# Substitutions in a minibinder against a Heimdallarchaeum PadR family regulator

The target is a PadR family transcriptional regulator from Heimdallarchaeum.

Target sequence: MKEKYTEKDENNSLLSKFKTIESLPITRTLILICLQKQPNSSGYSLIKSIRNLTNDLVKLKSGTLYPELRKLENEGLVISVLTEDKRKTRLYQITDEGKKKLDELINLIELRINNVLQPIINEYKKN

Starting binder sequence: PFDFSDPAELRRQVREFIRRVGDEDPDDVIYELQYAIEQVDDEEFMDVLDDELWDFADRAENQ

The two are predicted to dock like this:
């Protein structure tokens, strides 16, 4: 069985996510945003896209990437196909449900930046 | 084709493959190792392939 957000989870999860401040699904968000930017990416291309986006600060291992891609496929957020050529490369793309999920994740990330991360920095830098 | 019976033997085979092919056809190294990664379920073998792939890919880009 896939794990999925429910409509109820969306309304209640804001409070839960502020309670669990360290719990942001950054890996999932990086995968989805890079797939939206460059559809039909291989796993190799996706790791490279994530490195480029994050200025080489995030270098995903395949052992992290592929289980997360499998979860995303099971949730209907990503699909994949094999190429027709000799190499049969698996290419991934984001679905419409994945795009909706990405919007939700971006909103949550903005909330954390504005209400947690930026205030920490501002407090430290006070004269 | 690589031998997935022993991680140490896999690493030796992958390094030999990279040594033979990597200068002449670096794109083939990337595709073959990526293909192997996608076929493997065992995390230890996957880590071997991943380590060697990205060590090679990083050298090729910086050379």
């Amino acid at each position: 069985m896939k794990e999925k957000y429910t409509e109820k989870d969306e309304n209640n999860s804001l409070l839960s996510k502020f309670k669990t401040i360290e719990s942001l699904p950054i890996t999932r968000t990086l995968i989805l945003i890079c797939l939206q930017k460059q559809p039909n990416s291989s796993g190799y291309s996706l790791i490279k896209s994530i490195r480029n986006l994050t200025n080489d600060l995030v270098k995903l291992k395949s052992g992290t990437l592929y289980p997360e891609l499998r979860k995303l496929e099971n949730e209907g957020l990503v699909i994949s196909v094999l190429t027709e050529d000799k190499r049969k490369t698996r290419l991934y793309q984001i679905t419409d449900e994945g795009k909706k999920k990405l919007d939700e994740l971006i909103n949550l990330i903005e909330l954390r930046i504005n209400n947690v991360l930026q205030p920490i920095i501002n407090e430290y830098k006070k004269n | 084709p690589f031998d997935f019976s022993d991680p140490a033997e896999l690493r030796r085979q992958v390094r030999e493959f990279i040594r033979r092919v990597g200068d002449e056809d670096p794109d083939d190294v990337i595709y073959e190792l990526q293909y192997a990664i996608e076929q493997v379920d065992d995390e230890e073998f996957m880590d071997v392939l991943d380590d060697e792939l990205w060590d090679f890919a990083d050298r090729a880009e910086n050379q």

All structures and binding outcomes are computed predictions, not laboratory measurements.

## Trial 1: Asp28→Ala/Trp54→Phe

The binder carrying Asp28→Ala/Trp54→Phe is predicted to underperform the starting design, which remains the template (the best design so far). Originally, binder Asp28 forms a salt bridge with target Arg87, and binder Trp54 lies against target Tyr44, Ile47, Lys48 and Arg51. The substitutions remove a charge and shrink an aromatic ring system. The variant cannot be placed reliably on the target, and their effects cannot be separated.

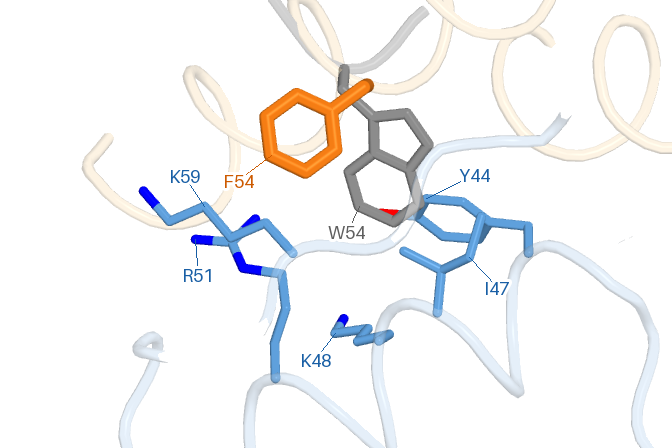
Trp54→Phe near target Tyr44, Ile47, Lys48 and Arg51, with the old side chain gray, the new one orange and target residues blue. Throughout, dashed lines are the polar contacts of just the one model drawn; the text goes by what most predictions agree on, which may be fewer bonds.

## Trial 2: Trp54→Leu

Under Trp54→Leu, the predicted interaction with the target is disfavoured. Leucine is hydrophobic but covers less surface than tryptophan, and no dependable binding position emerges. The starting design may need the broad indole contact with target Tyr44, Ile47, Lys48 and Arg51. The template is unchanged.

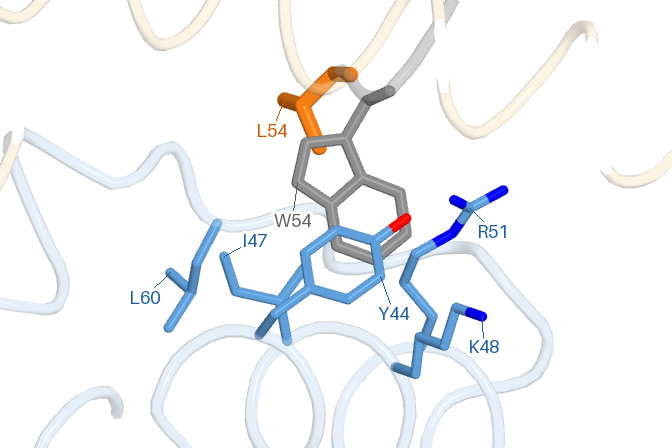
Trp54→Leu beside target Tyr44, Ile47, Lys48 and Arg51.

## Trial 3: Tyr31→Ala/Asp41→Glu/Asp50→Gly

Tyr31→Ala/Asp41→Glu/Asp50→Gly is a predicted gain for binding and becomes the template. Ala31, in binder helix 2, still contacts target Arg87, while the lengthened loop residue Glu41 just reaches target Arg70. In helix 3, Asp50 lies against target Lys61 and Ser62 and hydrogen bonds to the latter, whereas its replacement, Gly50, only grazes Ser62.

Elsewhere, binder Gln34 gains a hydrogen bond to target Ser42, and binder Glu38 gains contact with target Arg90 and a backbone hydrogen bond to Arg70. Binder Asp58 loses its salt bridge with target Arg51. Smaller side chains may let helix 2 settle more favourably, although no single substitution can be credited.

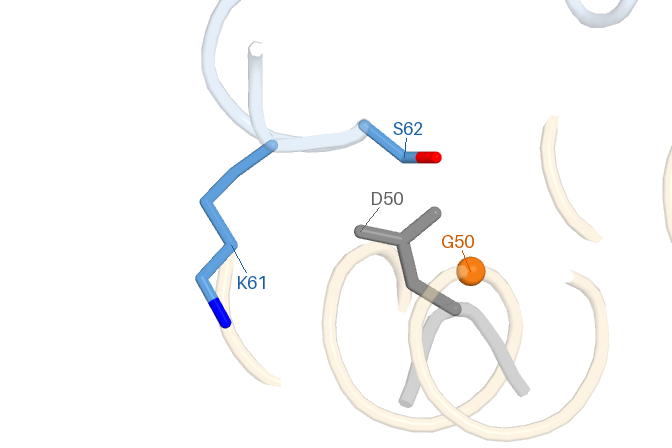
Asp50→Gly beside target Lys61 and Ser62.

## Trial 4: Asp27→Ser/Asp28→Leu/Asp47→Gln

Asp27→Ser/Asp28→Leu/Asp47→Gln is predicted to be a much worse binder and is dropped. In the template, binder Asp27 is marginally in contact with target Arg87, and Asp28 pairs with that arginine. Binder Asp47 rests against target Lys61 and hydrogen bonds to the Gly63 backbone. The variant has no reliable bound position, plausibly because it strips negative charge from beside these basic residues.

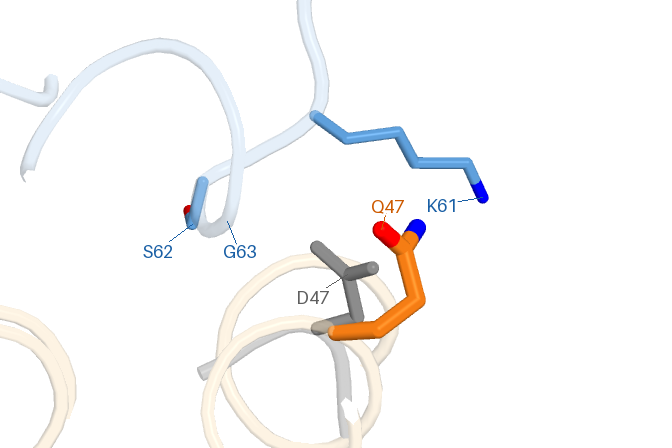
Asp47→Gln near target Lys61, Ser62 and Gly63, with the variant overlaid on the earlier design's pose.

## Trial 5: Trp54→Leu

On the current template, Trp54→Leu appears to leave predicted affinity higher, and it is carried forward. Binder Leu54 keeps the hydrophobic contacts with target Tyr44 and Ile47 but gives up those with Lys48 and Arg51. The salt bridge from binder Asp28 to target Arg87 also disappears.

The same substitution is unfavourable in trial 2, so its effect depends on the background. The substitutions of trial 3 may seat the binder so that a compact side chain suffices, but the contacts do not establish why it is preferred.

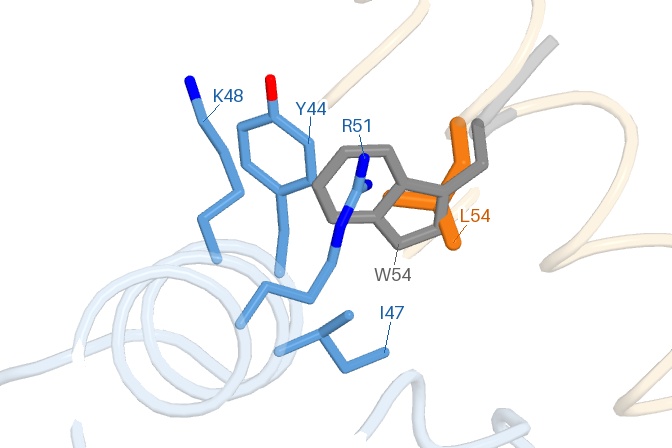
Trp54→Leu against target Tyr44 and Ile47, with Lys48 and Arg51 nearby.

## Trial 6: Asp27→Glu/Glu43→Pro/Asn62→Ala

The binder carrying Asp27→Glu/Glu43→Pro/Asn62→Ala outperforms the template in predicted binding and replaces it. Binder Asp27 offers target Arg87 a backbone hydrogen bond, whereas the longer Glu27 lies against it and forms a salt bridge. Binder Pro43 keeps the contact that Glu43 makes with target Gly63 but loses that with Pro67. Binder position 62 has no persistent contact in either form. Better charge pairing could contribute, as could a proline stabilising the start of helix 3, but neither is isolated.

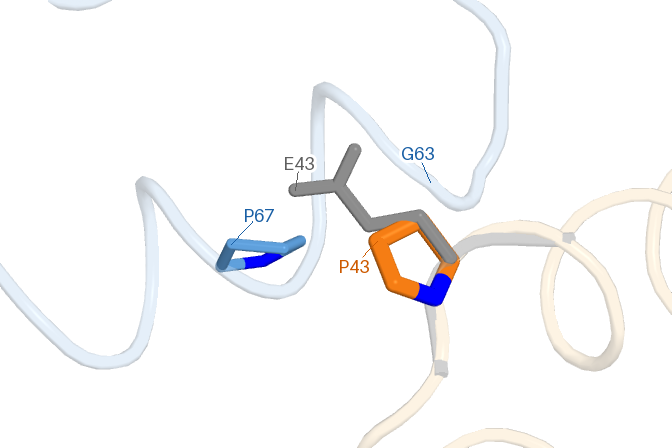
Glu43→Pro near target Gly63 and Pro67.

## Trial 7: Ile30→Met/Gln34→Thr

Under Ile30→Met/Gln34→Thr, binding is predicted to be disfavoured, and the template stands. Binder Ile30 and Gln34 both rest on target Tyr44, and Gln34 also hydrogen bonds to target Ser42 and the Tyr44 backbone. Met30 makes no stable contact, and Thr34 only brushes target Tyr66. Binder Ile37 gains a backbone hydrogen bond to target Arg70 but leaves Ser62. The likely cost is the lost grip around Tyr44, since threonine has less reach than glutamine.

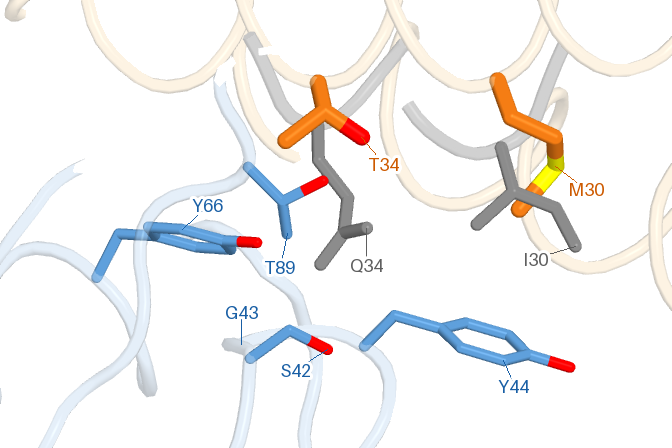
Ile30→Met/Gln34→Thr near target Ser42, Gly43, Tyr44 and Tyr66.

## Trial 8: Glu27→Asp/Ala31→Ile/Met46→Arg

Glu27→Asp/Ala31→Ile/Met46→Arg is a large predicted loss for binding and is discarded. In the template, binder Glu27 and Ala31 meet target Arg87, while binder Met46 covers target Ser62, Gly63 and Pro67. The variant cannot be docked with confidence. Arginine at position 46 is a plausible cause, because it brings positive charge to an uncharged patch near target Arg70. The shorter Asp27 and branched Ile31 may also contribute.

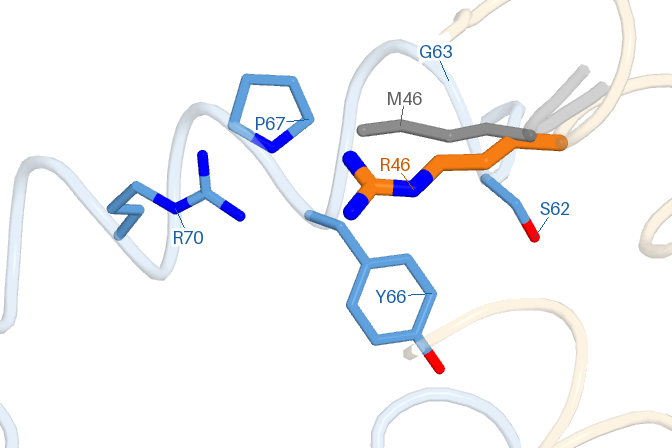
Met46→Arg near target Ser62, Gly63, Pro67 and Arg70.

## Trial 9: Ala57→Gly/Ala60→Leu

Ala57→Gly/Ala60→Leu is probably a better binder according to the prediction, and it becomes the template. Binder Ala57 sits against target Tyr44, which Gly57 only skims. Binder position 60 has no lasting target contact before or after. The salt bridge between binder Asp28 and target Arg87 returns. Removing a methyl group may give Tyr44 room, or Leu60 may support the binder's fold, but the contacts do not distinguish these explanations.

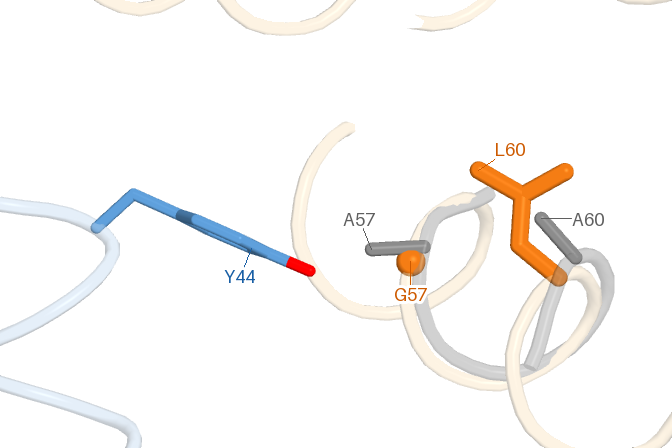
Ala57→Gly/Ala60→Leu with target Tyr44.

## Trial 10: Glu27→Gln/Leu54→Tyr/Asp58→Glu

Glu27→Gln/Leu54→Tyr/Asp58→Glu appears to leave predicted affinity lower and is not retained. Neutral Gln27 touches target Arg87 without the salt bridge of Glu27. Binder Tyr54 keeps target Ile47, reaches Lys48 and hydrogen bonds to Arg51, but abandons Tyr44. Binder Glu58 pairs with target Arg51, as Asp58 does in the template. The new contacts seemingly fail to offset the losses at Tyr44 and Arg87.

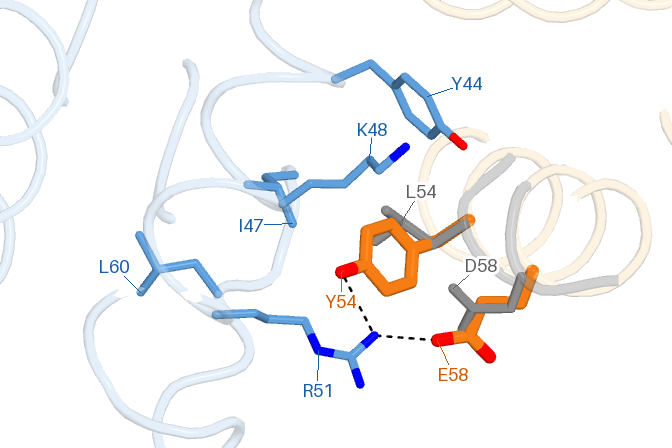
Leu54→Tyr/Asp58→Glu near target Tyr44, Ile47, Lys48 and Arg51.

## Trial 11: Glu27→Gln/Ile37→Val/Leu54→Asp

The binder carrying Glu27→Gln/Ile37→Val/Leu54→Asp is predicted to underperform the template, which is kept. Binder Gln27 trades the salt bridge with target Arg87 for a backbone hydrogen bond, and the shorter Val37 retains target Tyr66 but loses Ser62. Binder Asp54 leaves target Tyr44 and Ile47 for Lys61 and Ser62, hydrogen bonding to the serine.

Binder Gln34 switches its hydrogen bonds from target Ser42 and Gly43 to Tyr66, binder Glu38 gains one to target Tyr92, and binder Pro43 leaves target Gly63. This suggests a shifted binder, perhaps because a carboxylate suits the hydrophobic site at position 54 poorly.

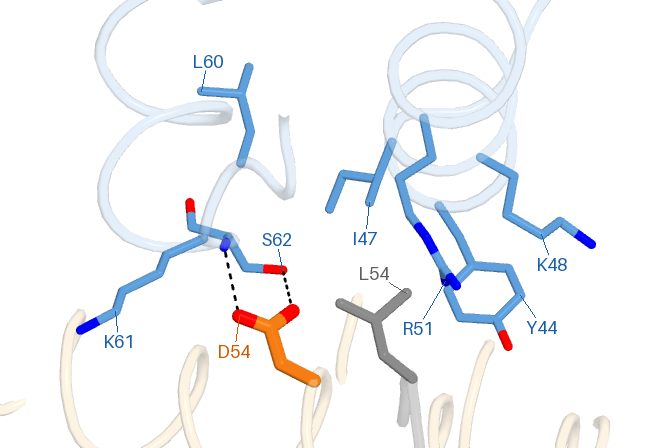
Leu54→Asp among target Tyr44, Ile47, Lys61 and Ser62.

## Trial 12: Glu44→Gln

Under Glu44→Gln, the predicted interaction is essentially unaffected, and the template stays. This residue of binder helix 3 has no consistent target contact with or without its charge. The salt bridge from binder Glu27 to target Arg87 disappears at no evident cost.

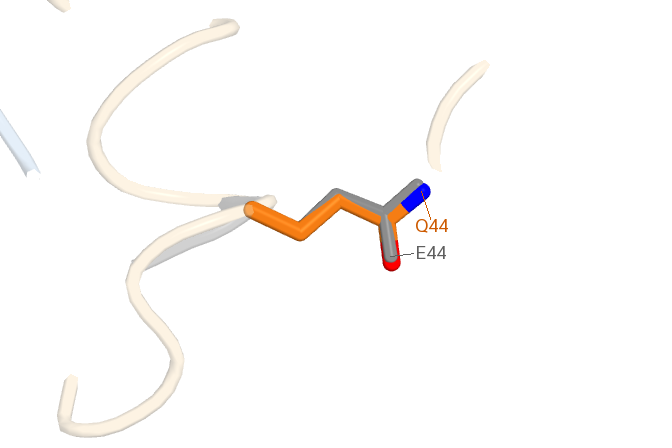
Glu44→Gln, with no target residue close enough to draw.

## Trial 13: Pro1→Met/Glu44→Gln

Pro1→Met/Glu44→Gln is predicted to be neutral for binding and is not adopted. Neither the binder's N-terminal residue nor its position 44 engages the target before or after substitution, which probably explains the tolerance.

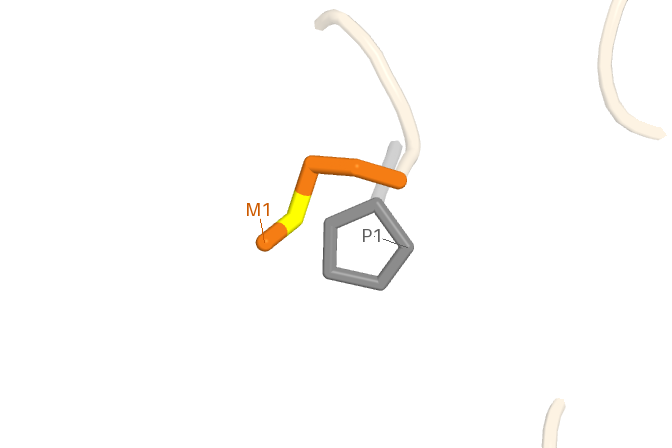
Pro1→Met, with no target residue within drawing range.

## Trial 14: Ile37→His/Glu41→Asp/Pro43→Glu

Ile37→His/Glu41→Asp/Pro43→Glu is expected to be a far worse binder and is rejected. In the template, binder Ile37 fits against target Ser62 and Tyr66, Glu41 lightly touches target Arg70, and Pro43 rests on target Gly63. The variant yields no trustworthy bound arrangement. Asp41 and Glu43 both occur in the starting design, which does dock, so suspicion falls on the polar histidine ring replacing isoleucine. That substitution is not tested alone, however.

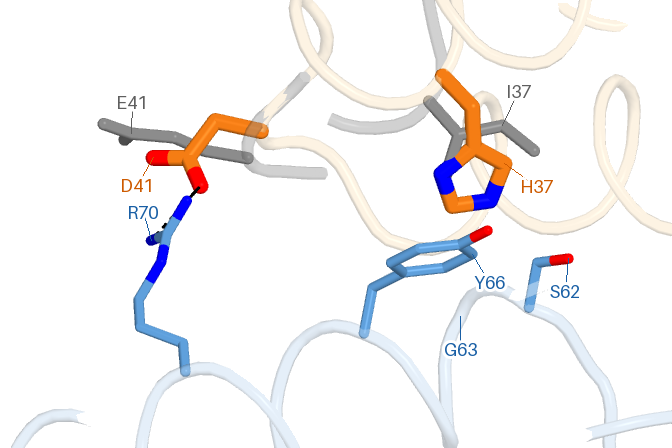
Ile37→His/Glu41→Asp near target Ser62, Gly63, Tyr66 and Arg70.

## Trial 15: Pro1→Met

Pro1→Met alone appears to leave predicted affinity where it was, and the template is unchanged. Neither proline nor methionine makes a lasting contact from the binder's N terminus. Binder Glu27 again loses its salt bridge with target Arg87, suggesting that this pairing is easily broken.

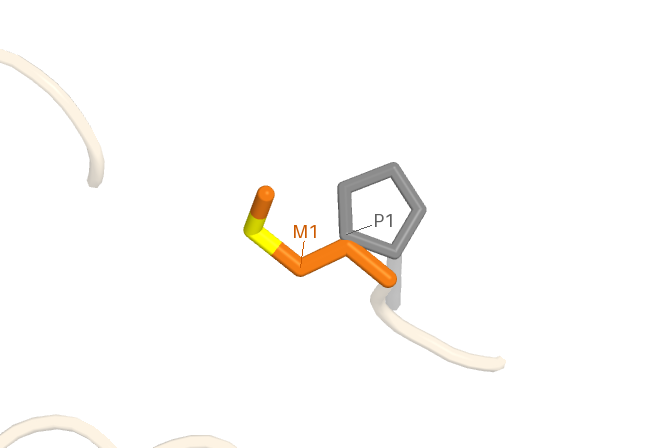
Pro1→Met alone, with no target residue near enough to show.

## Trial 16: Asp23→Glu

The binder carrying Asp23→Glu roughly matches the template in predicted binding and does not replace it. The substitution preserves charge in binder helix 1, and neither side chain holds a target contact. The bridge between binder Glu27 and target Arg87 lapses here too, without apparent penalty.

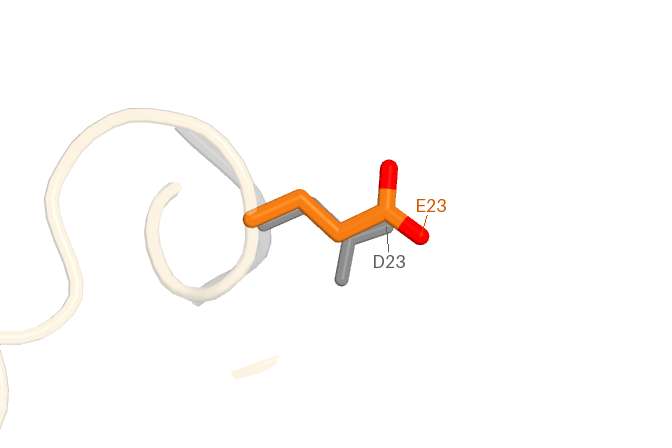
Asp23→Glu, with no target residue close enough to appear.

## Trial 17: Gln34→Thr/Gly57→Val

Under Gln34→Thr/Gly57→Val, predicted binding is strongly disfavoured, and the template is retained. Binder Gln34 lies on target Tyr44 and hydrogen bonds to target Ser42 and the backbone of Gly43 and Tyr44. Thr34 loses these bonds and only grazes target Tyr44 and Tyr66. Binder Val57 contacts target Tyr44 more fully than glycine does, while binder Ile37 loses target Ser62. As in trial 7, the missing glutamine bonds are a likely cause, and valine may additionally crowd Tyr44.

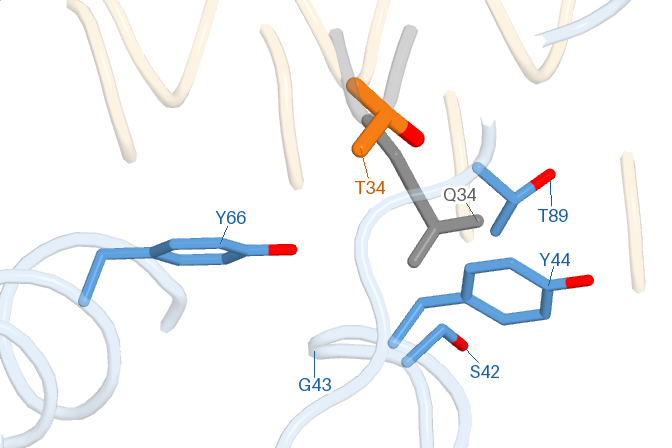
Gln34→Thr near target Ser42, Gly43, Tyr44 and Tyr66.

## Final design

The best design is the template from trial 9, which is predicted to bind far better than the starting design, with a confidently modelled interface. It carries Asp27→Glu/Tyr31→Ala/Asp41→Glu/Glu43→Pro/Asp50→Gly/Trp54→Leu/Ala57→Gly/Ala60→Leu/Asn62→Ala.

Final binder sequence: PFDFSDPAELRRQVREFIRRVGDEDPEDVIAELQYAIEQVEDPEFMDVLGDELLDFGDRLEAQ

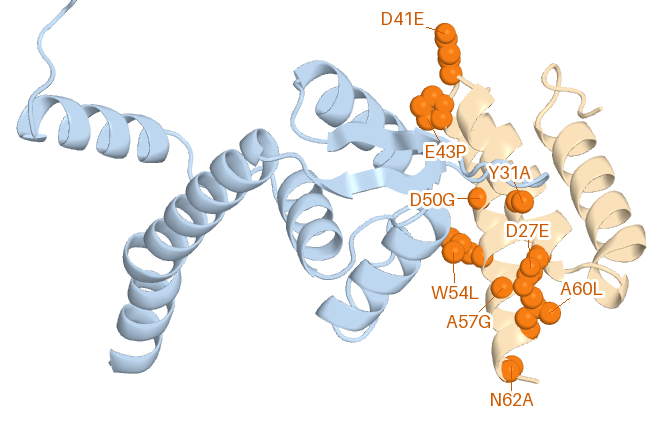
The final complex, with the target pale blue, the binder pale orange and side chains that differ from the start as orange spheres.

## What the predictions favour

The predictions favour a binder that surrounds target Tyr44 with the aliphatic side chains of Ile30, Leu53 and Leu54, together with Gln34, whose amide reaches target Ser42 and the neighbouring backbone. Leu54 also covers target Ile47, but it improves on tryptophan only after the substitutions of trial 3. Binder Ile37 and Met46 supply a second hydrophobic contact area across target Ser62, Gly63, Tyr66 and Pro67. Small residues at binder positions 31, 50 and 57 and proline at 43 accompany predicted gains, although none is tested alone.

Acidic side chains suit the target's basic rim. Binder Asp25, Glu27 and Asp28 pair with target Arg87, Glu38 with Arg90, Asp51 with Lys61, Asp58 with Arg51 and Glu61 with Lys48. Individual bridges to Arg87 appear dispensable, and binder positions 1, 23 and 44 tolerate the substitutions tried.

On the evidence of combined substitutions, the predictions argue against removing several acidic groups at once, shortening binder Gln34, placing histidine at 37 or arginine at 46, and replacing Leu54 with a residue that gives up target Tyr44.